# Fitting a nanobody to a TfoX N-terminal domain protein

A helical aspartate, cradled in hydrogen bonds by the starting nanobody's first loop, is the landmark of this site. It belongs to a TfoX N-terminal domain-containing protein from Pseudomonadota.

Target sequence: MAAADSFHEYVKELFAGVGPVQIKRMFGGAGGYADGVMFLLLGNETIHIKVDDALKLELREEGSGPFAWTPQGGPRAGETIDLGYWRLPDSALDDPDEAAIWGRKALAVARAKAAGRPKKPARARAVKQKSSATSKTTKKNKR

Starting nanobody: EVQLVESGGGVVQPGGSLRLSCVASRIISSRGTKAWYRQTPGNQRDWLATIVAKRYMNYADSVKGRFTVSRDNAKNTVYLQMNSLRPEDTALYYCRDVPNDYWGQGTLVTVSS

Every complex described here is a computed model, and every effect on binding is estimated from those models rather than measured. Residues are numbered sequentially along each chain, not by an antibody scheme.

In the starting model, the binder's CDR1 holds that aspartate, target Asp90, with the stretch from Ser29 to Gly32, while binder Arg31 forms a salt bridge with target Asp94. Binder Thr33 and Thr50 lie against target Glu45. CDR2 covers the target's Phe7, Tyr10 and Leu93, and CDR3 rests on its Asn44 and Thr46.

## Variant 1: A53D

A53D comes out far behind the starting design in the prediction. Binder Ala53, in CDR2, sets its methyl group against target Leu93, and with aspartate there the nanobody cannot be placed reliably. A carboxylate beside leucine probably gives up water and gains no polar partner in return.

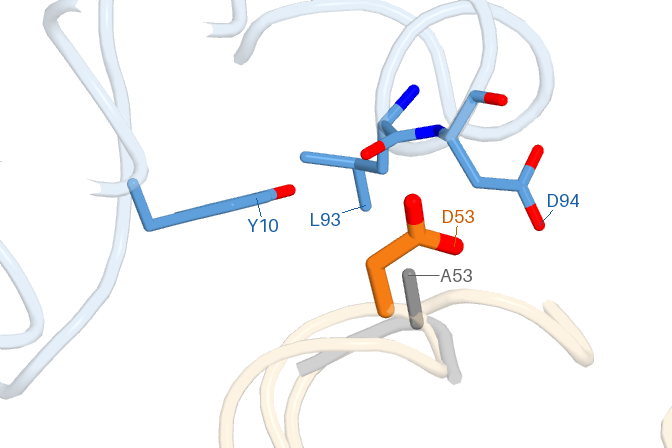
A53D laid onto the earlier pose, with the old side chain gray, the new one orange, and target Tyr10, Leu93 and Asp94 blue. Throughout, dashed lines are the polar contacts of just the one model drawn; the discussion ignores those that don't recur across predictions.

## Variant 2: V52I

V52I finishes about level with the running best. Binder Val52 touches target Tyr10 and Leu93, and isoleucine extends that packing to the target's Phe7 and Glu45. There seems to be room for the extra carbon, but the added contacts bring no predicted benefit, so valine stays.

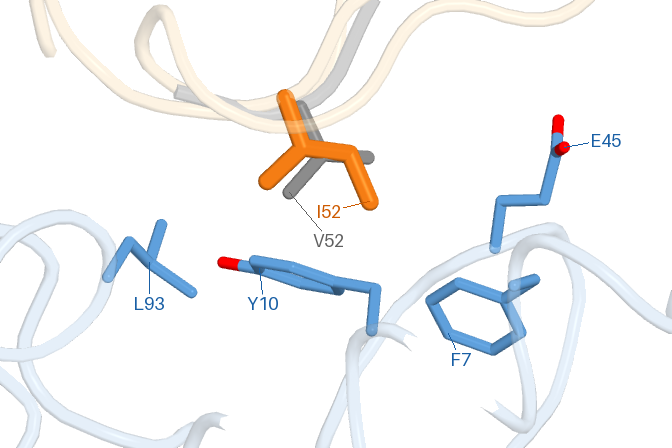
V52I among target Phe7, Tyr10, Glu45 and Leu93.

## Variant 3: T33Y and R55K

Together, T33Y and R55K are predicted to weaken binding greatly. Binder Thr33 hydrogen-bonds to the backbone of target Glu45, while binder Arg55 lies along target Tyr10 and Asp94 and bonds to the latter's backbone. The variant has no dependable pose. Tyrosine may be too long for threonine's bond, and lysine lacks arginine's flat guanidinium, but their effects cannot be separated.

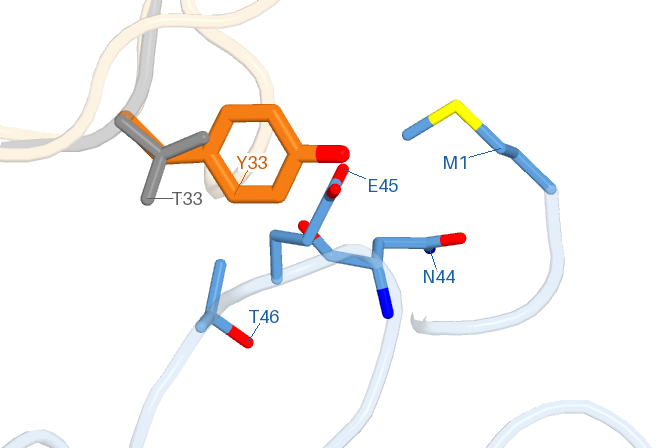
T33Y superimposed on the earlier pose, near target Asn44, Glu45 and Thr46.

## Variant 4: V52A

With V52A, the prediction falls far behind. Alanine lacks the methyl branches with which binder Val52 meets target Tyr10 and Leu93, and the complex becomes uncertain. Since isoleucine is tolerated, the position seems to need a minimum of hydrophobic bulk.

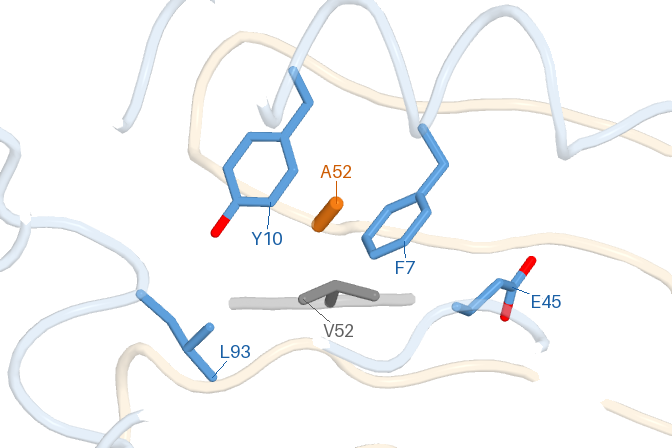
V52A facing target Phe7, Tyr10, Glu45 and Leu93.

## Variant 5: Y56H

The Y56H variant is predicted to bind much more weakly. Binder Tyr56, in CDR2, spreads across target Ser6, Phe7 and Tyr10, and both touches and hydrogen-bonds to target Glu45. Histidine yields no convincing arrangement, perhaps because its smaller, more polar ring cannot cover the same stretch of helix.

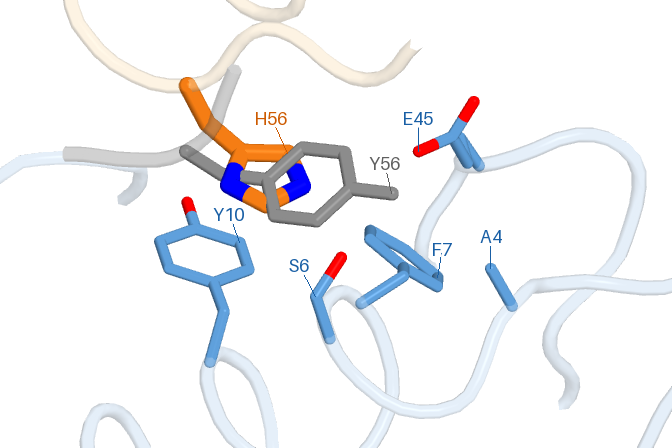
Y56H beside target Ser6, Phe7, Tyr10 and Glu45.

## Variant 6: G32P

G32P trails the running best by a wide margin in the prediction. Binder Gly32 makes a backbone hydrogen bond to target Asp90. Proline has no amide hydrogen to donate and restricts the loop's shape, and either property could explain why the model no longer settles on a binding mode.

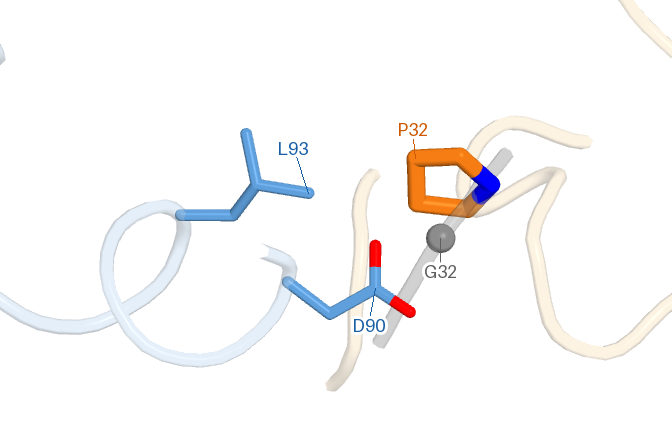
G32P next to target Asp90 and Leu93.

## Variant 7: R31V and T33Q

Pairing R31V with T33Q puts the design far behind in the prediction. Valine cannot reproduce binder Arg31's salt bridge to target Asp94, and glutamine carries its polar group farther out than the threonine hydroxyl that meets target Glu45. With no reliable complex to inspect, either substitution could be responsible.

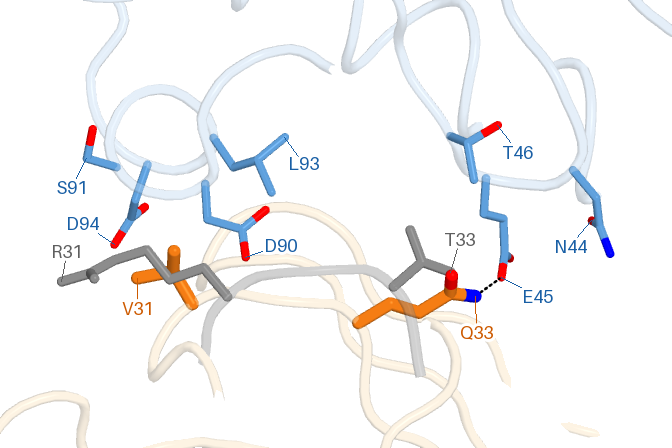
R31V and T33Q with target Glu45, Asp90, Asp94 and their neighbours.

## Variant 8: V98L

V98L comes out behind in the prediction. Binder Val98, in CDR3, leans on target Asn44, whereas the leucine variant has no well-defined position on the target. Moving the branch point one carbon outward may make an awkward fit, though no modelled contact confirms this.

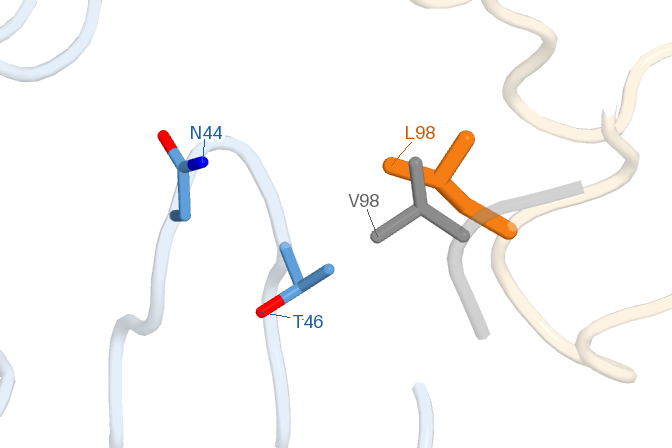
V98L near target Asn44 and Thr46.

## Variant 9: R31Y and R55Y

Weaker binding is predicted for R31Y with R55Y. Both binder arginines engage target Asp94 in the running best, and the tyrosine version cannot be positioned with confidence. Losing positive charge beside an acidic patch is a plausible cost, but each substitution's share is unknown.

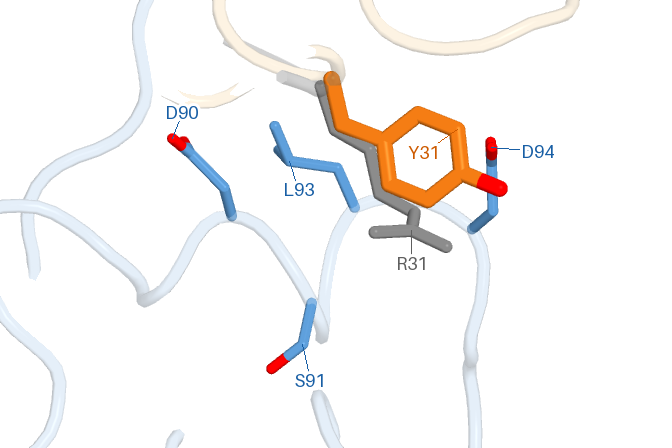
R31Y alongside target Asp90, Ser91, Leu93 and Asp94.

## Variant 10: K54S and R55N

The combination of K54S and R55N lands far behind in the prediction. Binder Lys54 only grazes target Asp94, while binder Arg55 packs against it and bonds to its backbone. The replacements are shorter and neutral, so lost reach or lost charge may be why no trustworthy pose emerges.

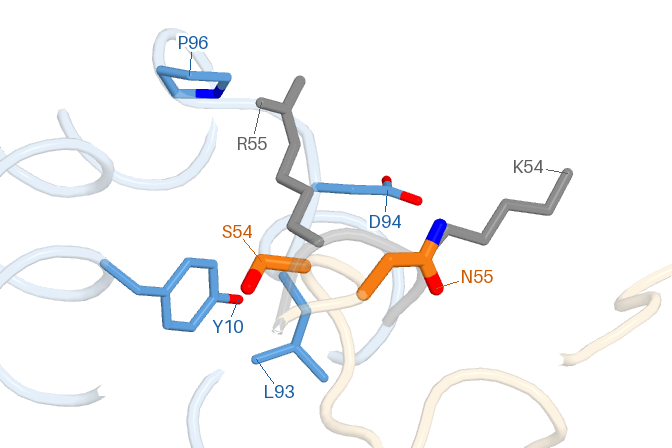
K54S and R55N laid onto the earlier pose, by target Tyr10, Leu93, Asp94 and Pro96.

## Variant 11: R31H

On its own, R31H is predicted to bind far more weakly. Binder Arg31 contacts target Asp90 and Asp94, and histidine leaves the docking unresolved. This isolates a preference for arginine over histidine, without showing whether the salt bridge, overall charge or loop shape is the reason.

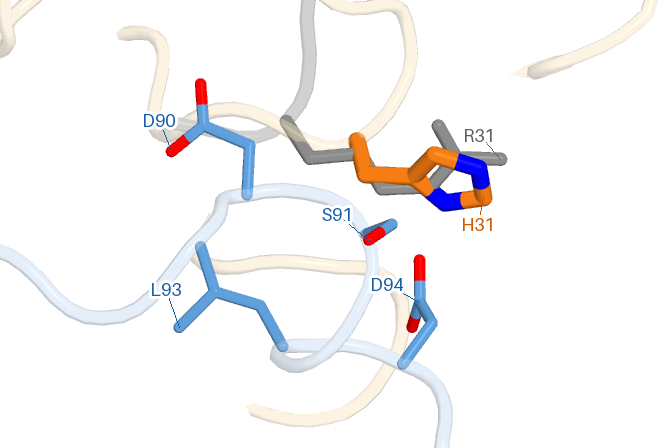
R31H opposite target Asp90, Ser91, Leu93 and Asp94.

## Variant 12: G32V and A53M

G32V with A53M drops far behind in the prediction. Binder Gly32 and Ala53 sit against target Asp90 and Leu93 respectively, and enlarging both gives no credible complex. Crowding at either position is a reasonable guess. The starting design is still the running best.

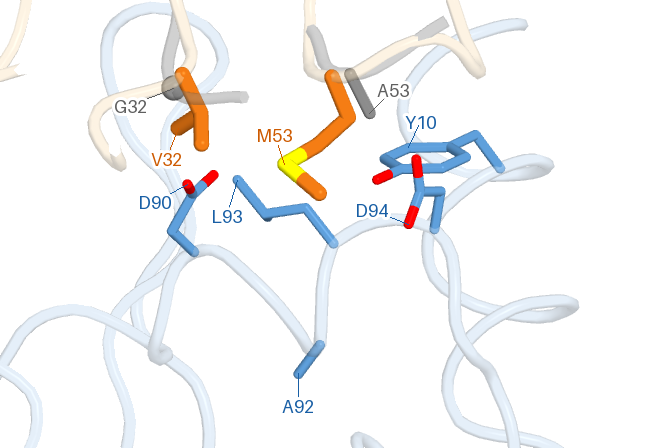
G32V and A53M overlaid on the earlier pose, near target Tyr10, Asp90 and Leu93.

## Variant 13: S29K and T50V

S29K with T50V comes out ahead in the prediction and becomes the running best. Binder Lys29 still touches target Asp90 but lacks serine's hydrogen bond. Binder Val50 rests on target Glu45 as threonine does, while binder Tyr56 stops packing against that glutamate. These contacts do not explain the gain. Added positive charge near an acidic surface could help, as could swapping an interface hydroxyl for a methyl.

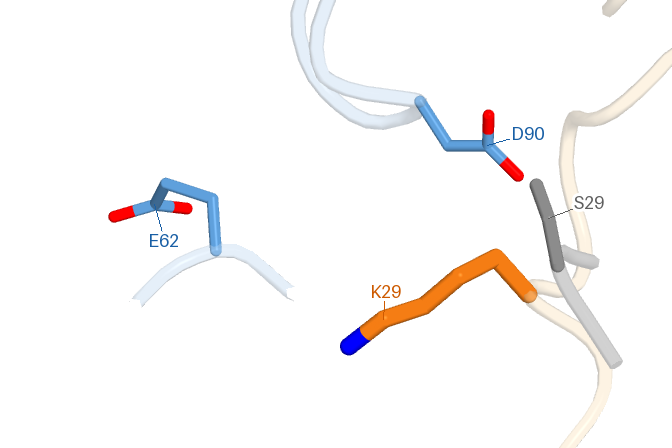
S29K with target Glu62 and Asp90.

## Variant 14: P99Y and N100G

Adding P99Y and N100G gives a design predicted to bind more tightly, and both are carried forward. In the running best, binder Pro99 only brushes target Arg87. Tyrosine lies against the target's Thr46, His48 and Arg87 and hydrogen-bonds to the backbone of its Ile47. Binder position 100 makes no lasting contact before or after.

Elsewhere, binder Val52 picks up target Glu45, and binder Arg55 gains a backbone hydrogen bond to target Asp94. Binder Lys29 and Arg31 stop packing against target Asp90, and the Arg31 salt bridge disappears, so that bridge seems dispensable here. The tyrosine's grip on the strands is an attractive explanation, though glycine may contribute by loosening the loop.

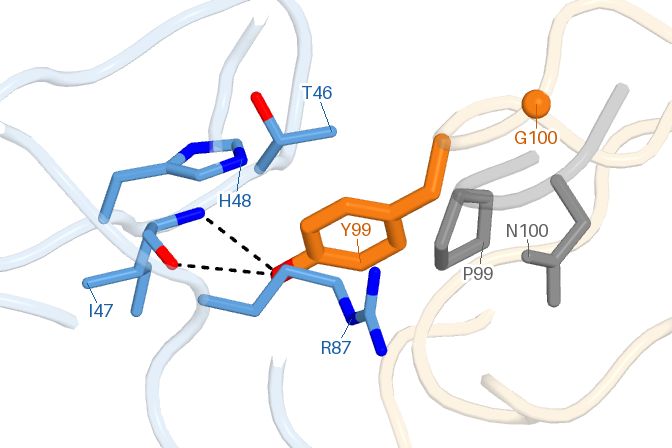
P99Y and N100G by target Thr46, Ile47, His48 and Arg87.

## Variant 15: T33K and R55Y

Much weaker binding is predicted when T33K and R55Y are introduced. Binder Thr33 and Arg55 hold target Glu45 and Asp94 respectively, and without them the placement becomes unreliable. Lysine near a glutamate might look favorable, but threonine's bond is to the backbone, where short reach probably counts for more than charge. The tyrosine may also be at fault.

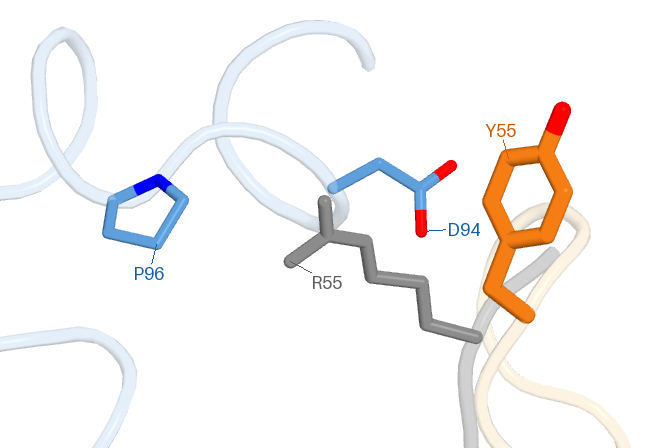
R55Y placed on the earlier pose, beside target Asp94 and Pro96.

## Variant 16: G32K and T33S

G32K with T33S falls behind in the prediction. Binder Gly32 by now only skims target Asp90 and Leu93, and lysine adds packing and a backbone hydrogen bond to that aspartate. Binder Ser33, however, loses threonine's hold on target Glu45 and scarcely reaches target Leu93. Binder Arg31 also ends up near the like-charged target Arg87, and binder Tyr56 loses a bond to the backbone of target Phe7. These costs apparently outweigh the new contact.

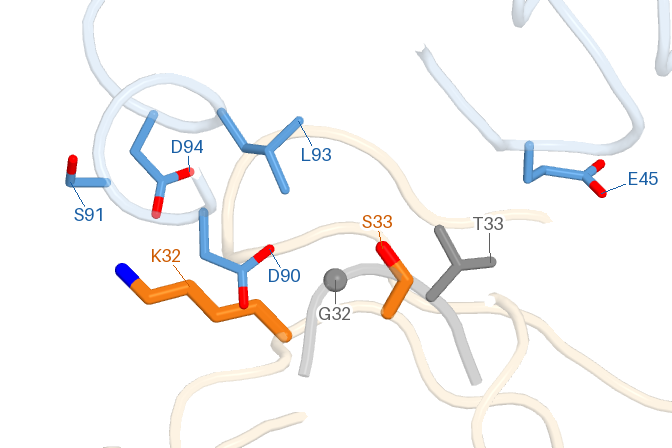
G32K and T33S among target Glu45, Asp90, Leu93 and Asp94.

## Variant 17: V98M

V98M moves ahead in the prediction and is kept. Binder Val98 touches target Thr46 in the running best, whereas methionine lies against target Asn44. An unbranched, flexible chain may follow this loop better than leucine does, although leucine was tried before the neighbouring CDR3 positions changed.

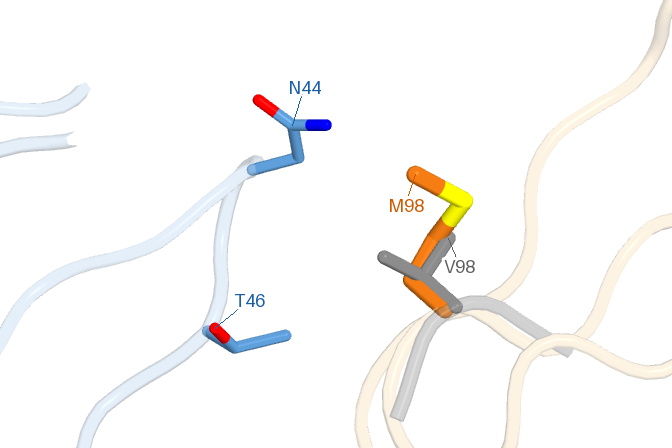
V98M near target Asn44 and Thr46.

## The resulting design and the target's preferences

The best design overall carries S29K, T50V, V98M, P99Y and N100G. It comes out far ahead of the start in the prediction, with a confidently modelled interface.

Final nanobody: EVQLVESGGGVVQPGGSLRLSCVASRIIKSRGTKAWYRQTPGNQRDWLAVIVAKRYMNYADSVKGRFTVSRDNAKNTVYLQMNSLRPEDTALYYCRDMYGDYWGQGTLVTVSS

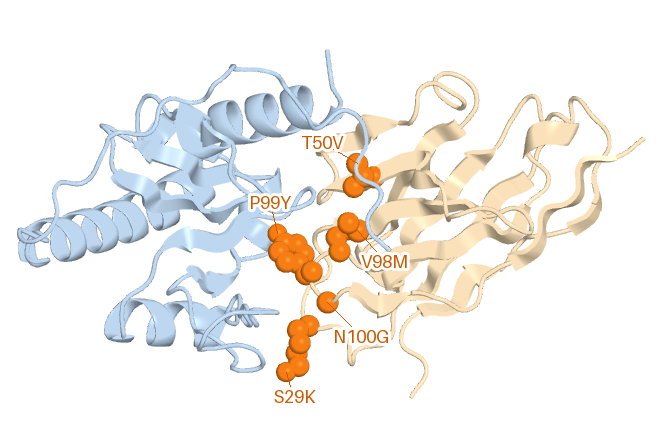
The whole final complex, with the target pale blue, the binder pale orange and the side chains that differ from the start as orange spheres.

The predictions favor a CDR2 that fits closely over the target's Phe7, Tyr10 and Leu93. In the binder, that means valine or isoleucine at 52, alanine rather than aspartate at 53, and tyrosine at 56. Hydrogen bonds border this patch: binder Asn58 reaches target Ser6, and the backbones of binder Lys54 and Arg55 meet target Asp94.

In CDR1, binder Ser30 and the Arg31 backbone hold target Asp90, while binder Thr33 joins Val50 at target Glu45. Keeping the binder's Arg31, Gly32, Thr33 and Arg55 is favored, although the last two are only ever replaced alongside other substitutions. In CDR3, the preferred arrangement is methionine at 98 against target Asn44, then tyrosine at 99, tested together with glycine at 100, reaching the target's Ile47, His48 and Arg87.

The predictions argue against stripping positive charge from the loops that face the target's aspartates, placing an acid against its Leu93, putting proline at binder position 32, or shrinking the side chains at binder positions 52 and 56.